Changing a nanobody against a Pseudomonadota transcriptional regulator

The target is a DNA-binding transcriptional regulator from Pseudomonadota.

Target sequence: MKIRPINPRKRESDADFRALARALAALGEPQQVAAFLRDLCTPAELEAMCDRWKVVPLIESGEPYRAIHEKTGVSVTTIGRVARTLSEGAGGYSAALEAVAATTA

Starting nanobody, numbered sequentially along the chain: QVQLVESGGGLVQPGGSLRLSCVDSRSDLAGYLLNWYRQAPGKERELVAALLPNGKAKYADSVKGRFTISRDNAKNTVYLQMRDLKPEDTAVYYCNLLNLAIMERAPWGQGTQVTVSS

Predicted starting complex, target first:
Amino acid sequence: MKIRPINPRKRESDADFRALARALAALGEPQQVAAFLRDLCTPAELEAMCDRWKVVPLIESGEPYRAIHEKTGVSVTTIGRVARTLSEGAGGYSAALEAVAATTA
Amino acid sequence: QVQLVESGGGLVQPGGSLRLSCVDSRSDLAGYLLNWYRQAPGKERELVAALLPNGKAKYADSVKGRFTISRDNAKNTVYLQMRDLKPEDTAVYYCNLLNLAIMERAPWGQGTQVTVSS
Repeated sequence: MKIRPINPRKRESDADFRALARALAALGEPQQVAAFLRDLCTPAELEAMCDRWKVVPLIESGEPYRAIHEKTGVSVTTIGRVARTLSEGAGGYSAALEAVAATTA
Repeated sequence: QVQLVESGGGLVQPGGSLRLSCVDSRSDLAGYLLNWYRQAPGKERELVAALLPNGKAKYADSVKGRFTISRDNAKNTVYLQMRDLKPEDTAVYYCNLLNLAIMERAPWGQGTQVTVSS
């Protein structure tokens, strides 16, 4: 018999996040994903997410952060955070890069 | 405009080797998916090798173990080292760059002919 976790808000938050992730994964076309993200996010949230994504391939190439800033306009602080996430995070950026590369093959 | 120039092709006997080069005169290779494709007469263009920004390479099964994709960032050059060439490798070879952040592919170059014949 296992004792249930005491913190139900943390458990509900994880379940809510997984439900959102499943909804995204069920969309099959880029236009559907774009429409979903536009409904889900504010314009500022979309801009921040796009900034993070576009620096991922440049960071993976080993570009100096200042060169990435010059090319993209994304702050060095944001670039540094994305770089740490690539090395220490959940692996989502790397998985997305590989998935994108595979669909263009 | 980006203009890719492929070179290094030629006539070679089965079992021979060639190294193809591809140069982009306008921009560096940072952040790009680097590819080699080939197209034999009457066939569709097929992916031969891909090099991801982090240096991971992927190959078509037909060339795995015989071909190696690489890059020289200082020279803005992508290479395809081909070894143990077979008649089936006869094709025009094209390099191509895909900007992964925006999913934009560079225009195709003219390619370089590789002919493997006894």

All structures and binding effects here are computed, and would need experiments to confirm them.

1. The first mutant changes the binder's N to S at position 54, K to S at position 56 and A to L at position 101, a combination predicted to be detrimental to binding. In CDR2, S54 still rests against target E60 but lacks the hydrogen bond of N54, and S56 gives up the salt bridge to target E98. In CDR3, L101 reaches beyond target K54 to W53 and P57, while binder L100 shifts from target P57 to target A101. The combined polar losses may outweigh the added packing, and the starting design remains the parent sequence.

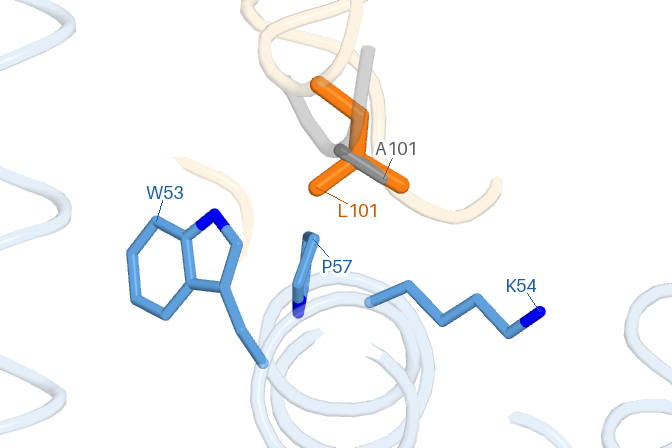
A to L at position 101 is shown beside target W53, K54 and P57, with the old side chain gray, the new one orange and target residues blue. In every panel, a dashed line is a polar contact in that particular model; only those that persist from model to model count as bonds in the text.

2. When G to P at position 31 and K to R at position 58 enter the parent sequence, predicted binding declines sharply. Binder G31 makes a backbone hydrogen bond to target S61, and binder K58 a salt bridge to target E98, whereas the mutant cannot be placed reliably on the target. Proline restricts the backbone and could distort CDR1, but its effect cannot be separated from that of the arginine. Neither change is kept.

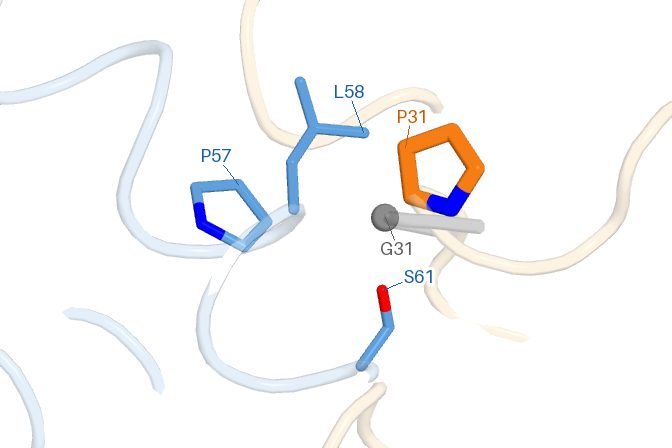
G to P at position 31 is shown with target P57, L58 and S61.

3. With P to S at position 53 and N to H at position 54, the binder is predicted to bind far less tightly. In the parent sequence, P53 lies against target P57, E60 and S61, and N54 hydrogen-bonds to that same E60. The mutant has no dependable modelled complex and is dropped. Losing proline's rigid ring may loosen the loop as well as remove a packing surface.

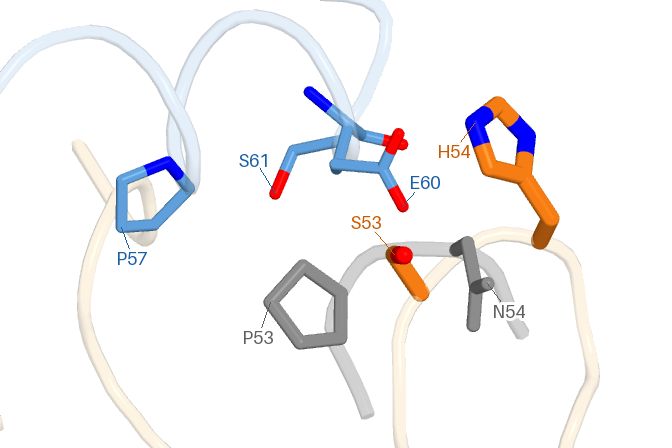
P to S at position 53 and N to H at position 54 are laid onto the parent sequence's pose, beside target P57, E60 and S61.

4. Calculations indicate that L to V at position 52, N to L at position 54 and L to T at position 100 together strongly disfavor complex formation. Binder L52 originally touches target E98 and A101, and binder L100 meets the nonpolar target residues P57 and L97. Both side chains become shorter, while leucine at position 54 cannot hydrogen-bond to target E60. These losses are plausible causes, although the mutant's position is too uncertain to show its contacts. The parent sequence stays.

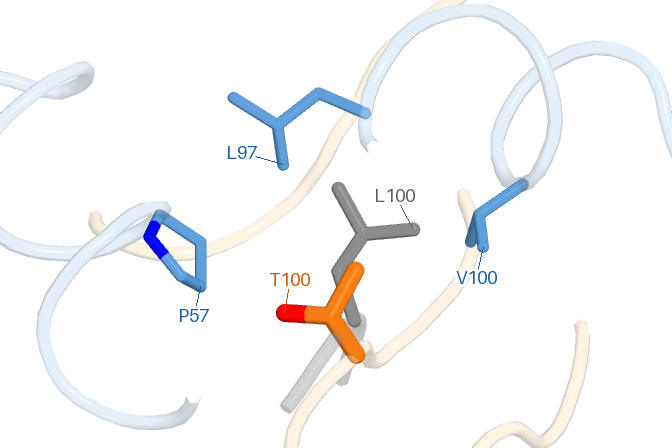
L to T at position 100 is shown with target P57, L97 and V100.

5. For A to Y at position 30 with P to S at position 53, the affinity prediction is a decline from the parent sequence. Binder Y30 spreads over target S61, G62 and E63, where alanine meets only E63. Binder S53 hydrogen-bonds to target E60 and the S61 backbone, and binder R71 and R105 gain bonds to the target backbone. However, the proline packing disappears, as do binder N54's bond to target E60 and binder K56's packing against target E98. The new hydrogen bonds apparently fail to compensate, and the mutant is set aside.

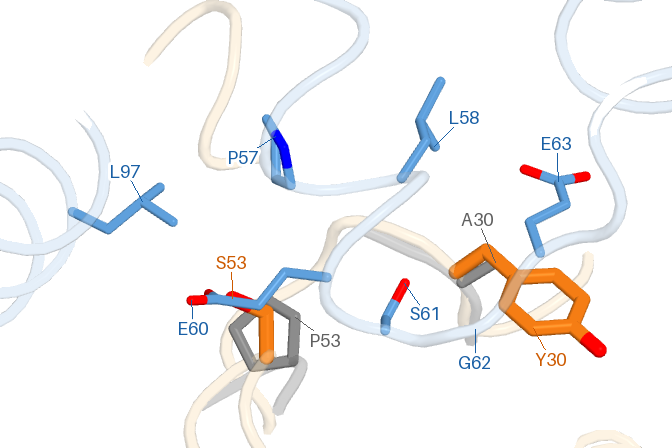
A to Y at position 30 and P to S at position 53 are shown with target residues including P57, E60, S61, G62 and E63.

6. In the mutant with D to S at position 28 and N to H at position 54, the binder's predicted hold is weaker. Binder H54 preserves the packing and hydrogen bond with target E60. Binder S28 relieves the closeness of like charges between D28 and target E63, but forfeits the salt bridge to target K71. That bridge may be worth more than the repulsion costs, though the histidine could also contribute. Both changes are discarded.

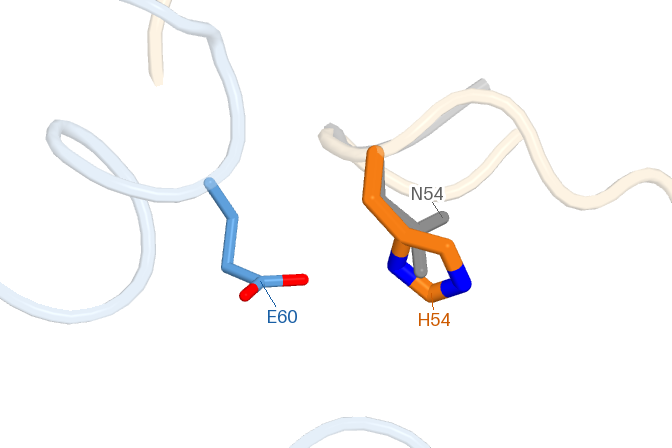
N to H at position 54 is shown with target E60.

7. For binding to the target, A to F at position 101 with A to S at position 106 is predicted to be beneficial. Alanine at binder position 101 touches target K54 alone, while phenylalanine also covers target W53. Binder L100 gains contact with target A101 and binder R105 bonds to the backbone of target T104, although binder K56 loses its packing against target E98. Position 106 makes no lasting contact either way, so nonpolar burial by F101 is the likelier cause. This mutant becomes the parent sequence.

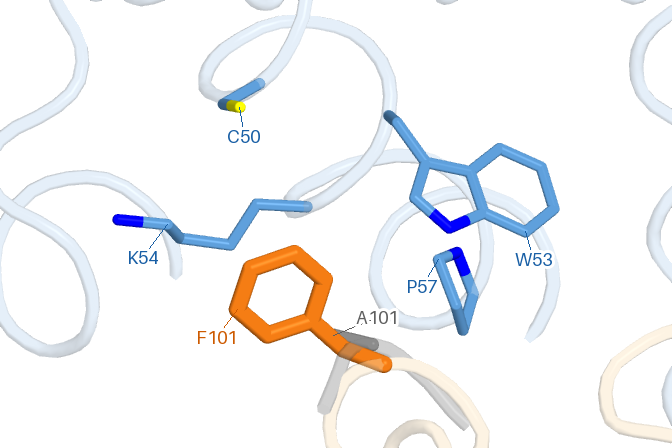
A to F at position 101 is shown with target C50, W53, K54 and P57.

8. When K to N at position 56, F to M at position 101 and M to F at position 103 are introduced, computed binding declines. Binder N56 offers target E98 a hydrogen bond in place of a salt bridge. Binder M101 leaves target W53 and K54 for L58, and binder L100 loses target L97 and A101. Binder F103 meets target V100 and T104 just as methionine does, so the loss may lie in the packing at positions 100 and 101 or in the missing charge. The parent sequence is retained.

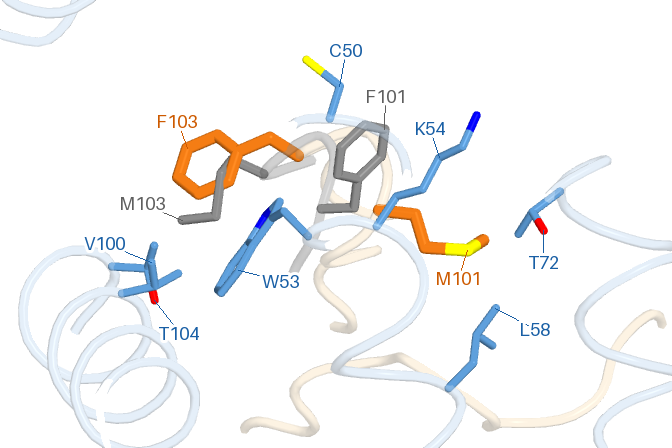
F to M at position 101 and M to F at position 103 are shown with target residues including W53, K54, L58, V100 and T104.

9. With P to T at position 53 and K to R at position 58, the binder is expected to bind much less tightly, and no convincing complex emerges. In the parent sequence, K58 now only grazes target E98, whereas P53 still fits against target P57, E60 and S61. This points toward the lost proline, but the bulkier arginine also appears in mutant 2 and may be harmful itself. Neither is carried forward.

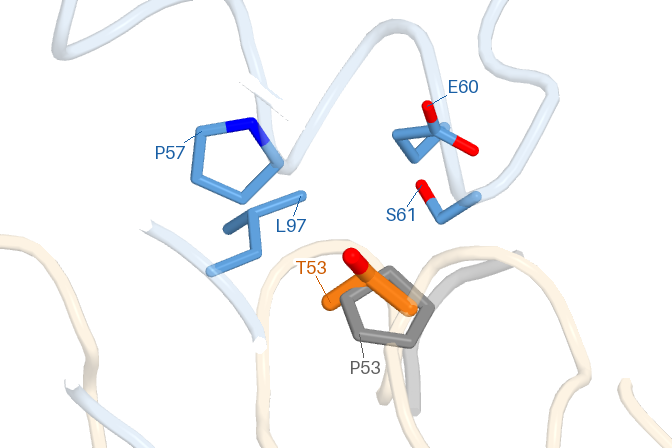
P to T at position 53 is shown with target P57, E60, S61 and L97.

10. By calculation, A to T at position 30, K to Y at position 56 and L to F at position 100 greatly disfavor the complex. Binder A30 has only glancing contacts to lose, but K56 pairs with target E98, and L100 sits among target P57, L97 and A101. Tyrosine removes the charge, and a rigid phenyl ring may fit poorly in the leucine's space. Without a reliable placement, neither idea can be checked. The mutant is dropped.

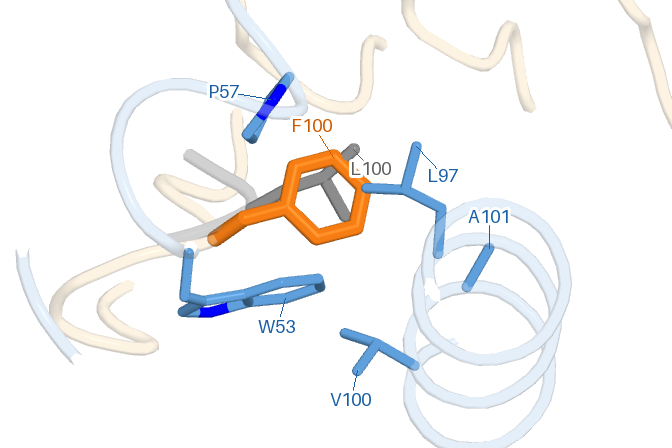
L to F at position 100 is shown with target W53, P57, L97, V100 and A101.

11. For D to S at position 28 with L to V at position 100, predicted affinity falls below that of the parent sequence. The salt bridge to target K71 is lost again. Binder V100 keeps target P57 and L97 but exchanges target A101 for target V100. In CDR2, L52 gains target A101, P53 trades packing against target S61 for a backbone hydrogen bond, and N54 loses its bond to target E60. The parallel with mutant 6 suggests that D28 matters, although neither mutant isolates it. The parent sequence stands.

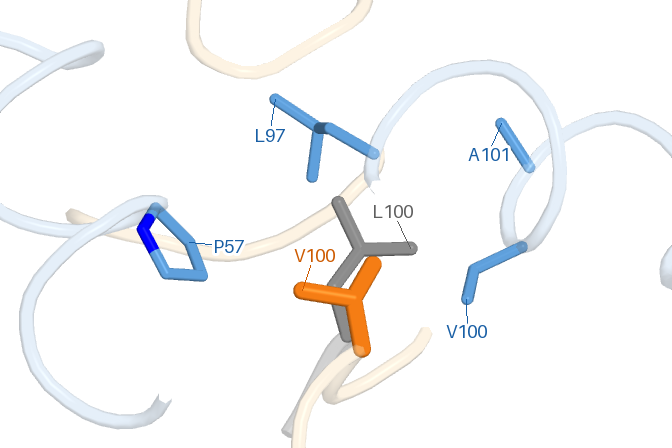
L to V at position 100 is shown with target P57, L97, V100 and A101.

12. In the mutant with N to F at position 54, L to N at position 98 and F to I at position 101, the modelled hold on the target is far weaker. The original residues contact target E60, T104 and the W53–K54 pair, respectively, and the new contacts cannot be assigned with confidence. A large nonpolar ring beside acidic E60, or a polar amide replacing leucine beside T104, could be responsible. None of the changes is kept.

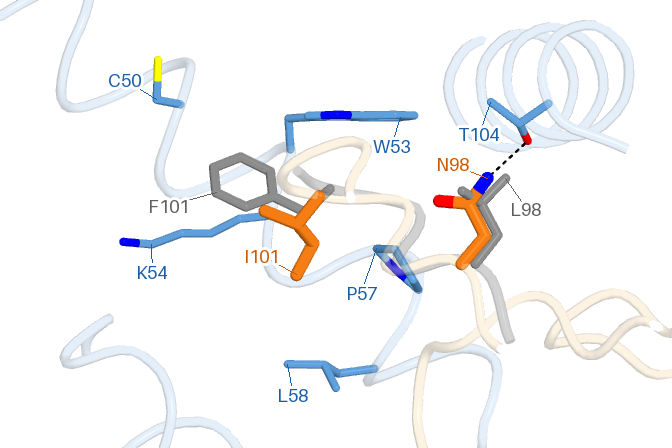
F to I at position 101 and L to N at position 98 are shown with target residues including W53, K54, P57 and T104.

13. Combining P to S at position 53 with L to I at position 98 is predicted to be highly detrimental. The parent sequence sets P53 against the end of a target helix, at P57, E60 and S61, and L98 against target T104. The mutant finds no well-defined binding position and is rejected. Isoleucine's different branching may matter, but the recurring declines without P53 suggest that its ring helps shape CDR2 for this site.

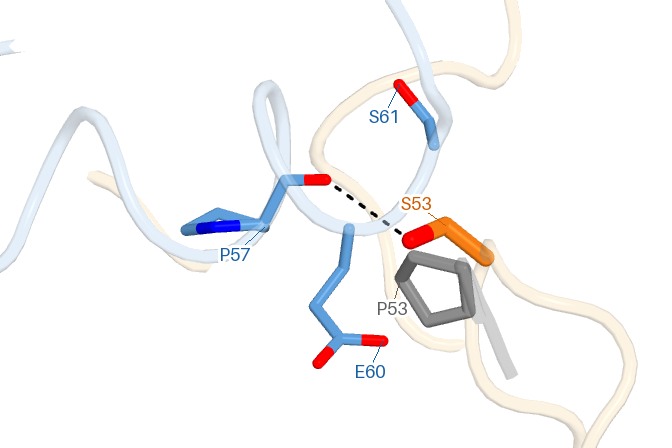
P to S at position 53 is shown with target P57, E60 and S61.

14. When A to H at position 30 and K to S at position 56 are introduced, predicted binding holds about steady. Binder H30 settles against target S61 and E63, which alanine only brushes. Meanwhile, binder S56 loses the salt bridge to target E98, and binder N54 its hydrogen bond to target E60. A gain in CDR1 may be cancelling losses in CDR2. The parent sequence is unchanged.

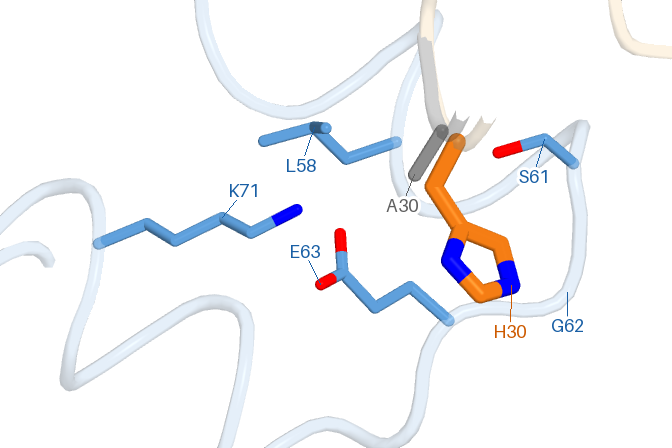
A to H at position 30 is shown with target L58, S61, G62, E63 and K71.

15. With A to H at position 30, L to V at position 98 and F to I at position 101, the binder is predicted to bind more tightly. Binder H30 again lies against target S61 and E63, this time with binder K56 intact. Binder I101 keeps target W53 and K54 and adds P57, which binder L100 releases. The shorter V98 scarcely reaches target T104, and target E60 loses both its packing with binder P53 and its hydrogen bond with binder N54. The fit at positions 30 and 101 plausibly outweighs these losses, which also suggests that I101 alone does not explain mutant 12. All three changes enter the parent sequence.

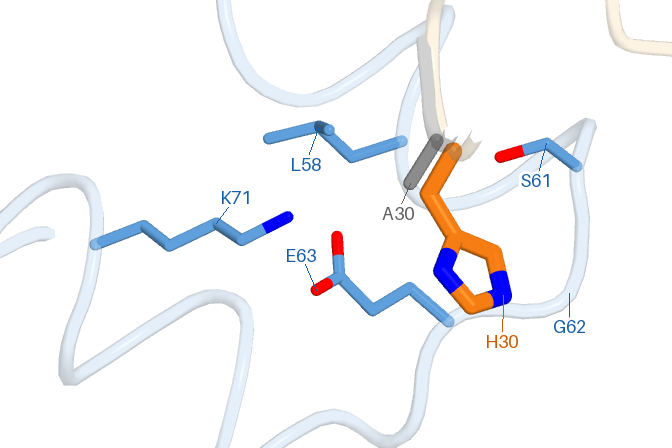
A to H at position 30 is shown among target L58, S61, G62, E63 and K71.

16. Calculations indicate that H to N at position 30, P to Y at position 53 and N to R at position 54 strongly disfavor binding. In the parent sequence, H30 meets target S61 and E63, P53 nestles against target P57, S61 and L97, and N54 touches target E60. Arginine could in principle pair with E60, but neighboring large side chains may crowd this close-fitting turn. No trustworthy structure is available to confirm that, and the mutant is discarded.

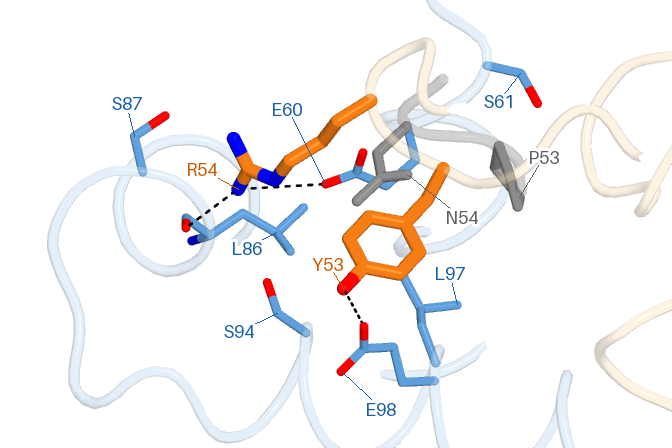
P to Y at position 53 and N to R at position 54 are shown with target residues including E60, S61, L97 and E98.

17. For N to S at position 54 with I to T at position 102, the affinity prediction is an improvement over the parent sequence. Binder S54 makes only slight contact with target E60, while binder P53 regains its packing there. Unlike in mutant 1, asparagine has no hydrogen bond left to lose, so a smaller residue may simply let the proline settle. Position 102 has no persistent target contact before or after, and the contacts cannot explain any part it plays. Both changes are kept.

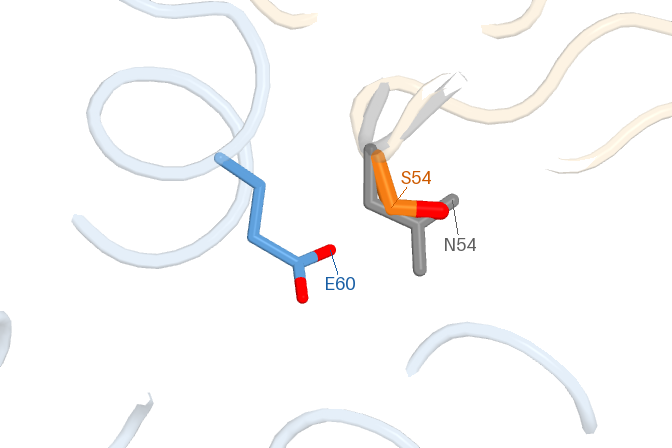
N to S at position 54 is shown with target E60.

Mutant 17 is the best design overall, with a confidently modelled interface and far better predicted binding than the start. It differs from the starting nanobody by H30, S54, V98, I101, T102 and S106.

Final sequence: QVQLVESGGGLVQPGGSLRLSCVDSRSDLHGYLLNWYRQAPGKERELVAALLPSGKAKYADSVKGRFTISRDNAKNTVYLQMRDLKPEDTAVYYCNLVNLITMERSPWGQGTQVTVSS

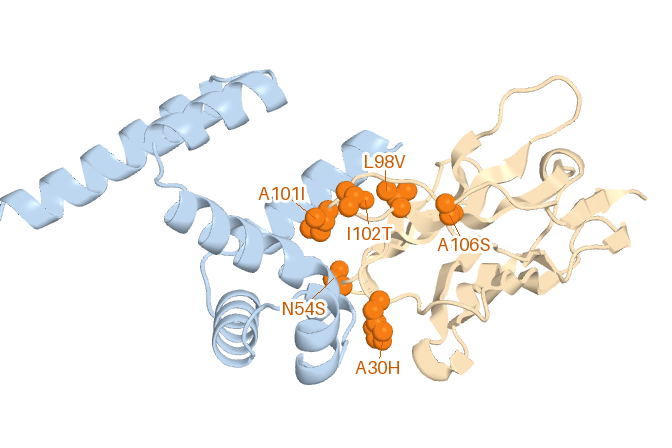
The whole final complex is shown with the target pale blue, the binder pale orange and the side chains that differ from the start as orange spheres.

The predictions favor a binder that lays nonpolar CDR3 side chains along the target's helices. Binder L100 covers target L97 and A101, and binder M103 meets target V100. At binder position 101, isoleucine or phenylalanine against target W53 and K54 accompanies gains, though a large nonpolar residue there does not rescue every combination. Binder L33 and L47 extend the packing to target A101 and A105, and binder R105 hydrogen-bonds to the backbone of target T104.

Around target S61, the predictions favor a close fit: rigid P53, a small neighbor such as S54, H30 reaching across to target E63, and G31 with its backbone hydrogen bond, supported by binder framework residues R71 and N73. They also favor keeping complementary charges, with binder D28 facing target K71 and binder K56 facing target E98. The hydrogen bond from binder position 54 to target E60 appears dispensable, as does close packing by position 98.

The changes to avoid in the binder are replacing P53 or L100, removing the charge of D28, putting proline at position 31 or arginine at position 58, and placing H, L, F or R at position 54. Every mutant carrying one of these has weaker predicted binding, although each also carries other changes, so their individual effects remain inferences.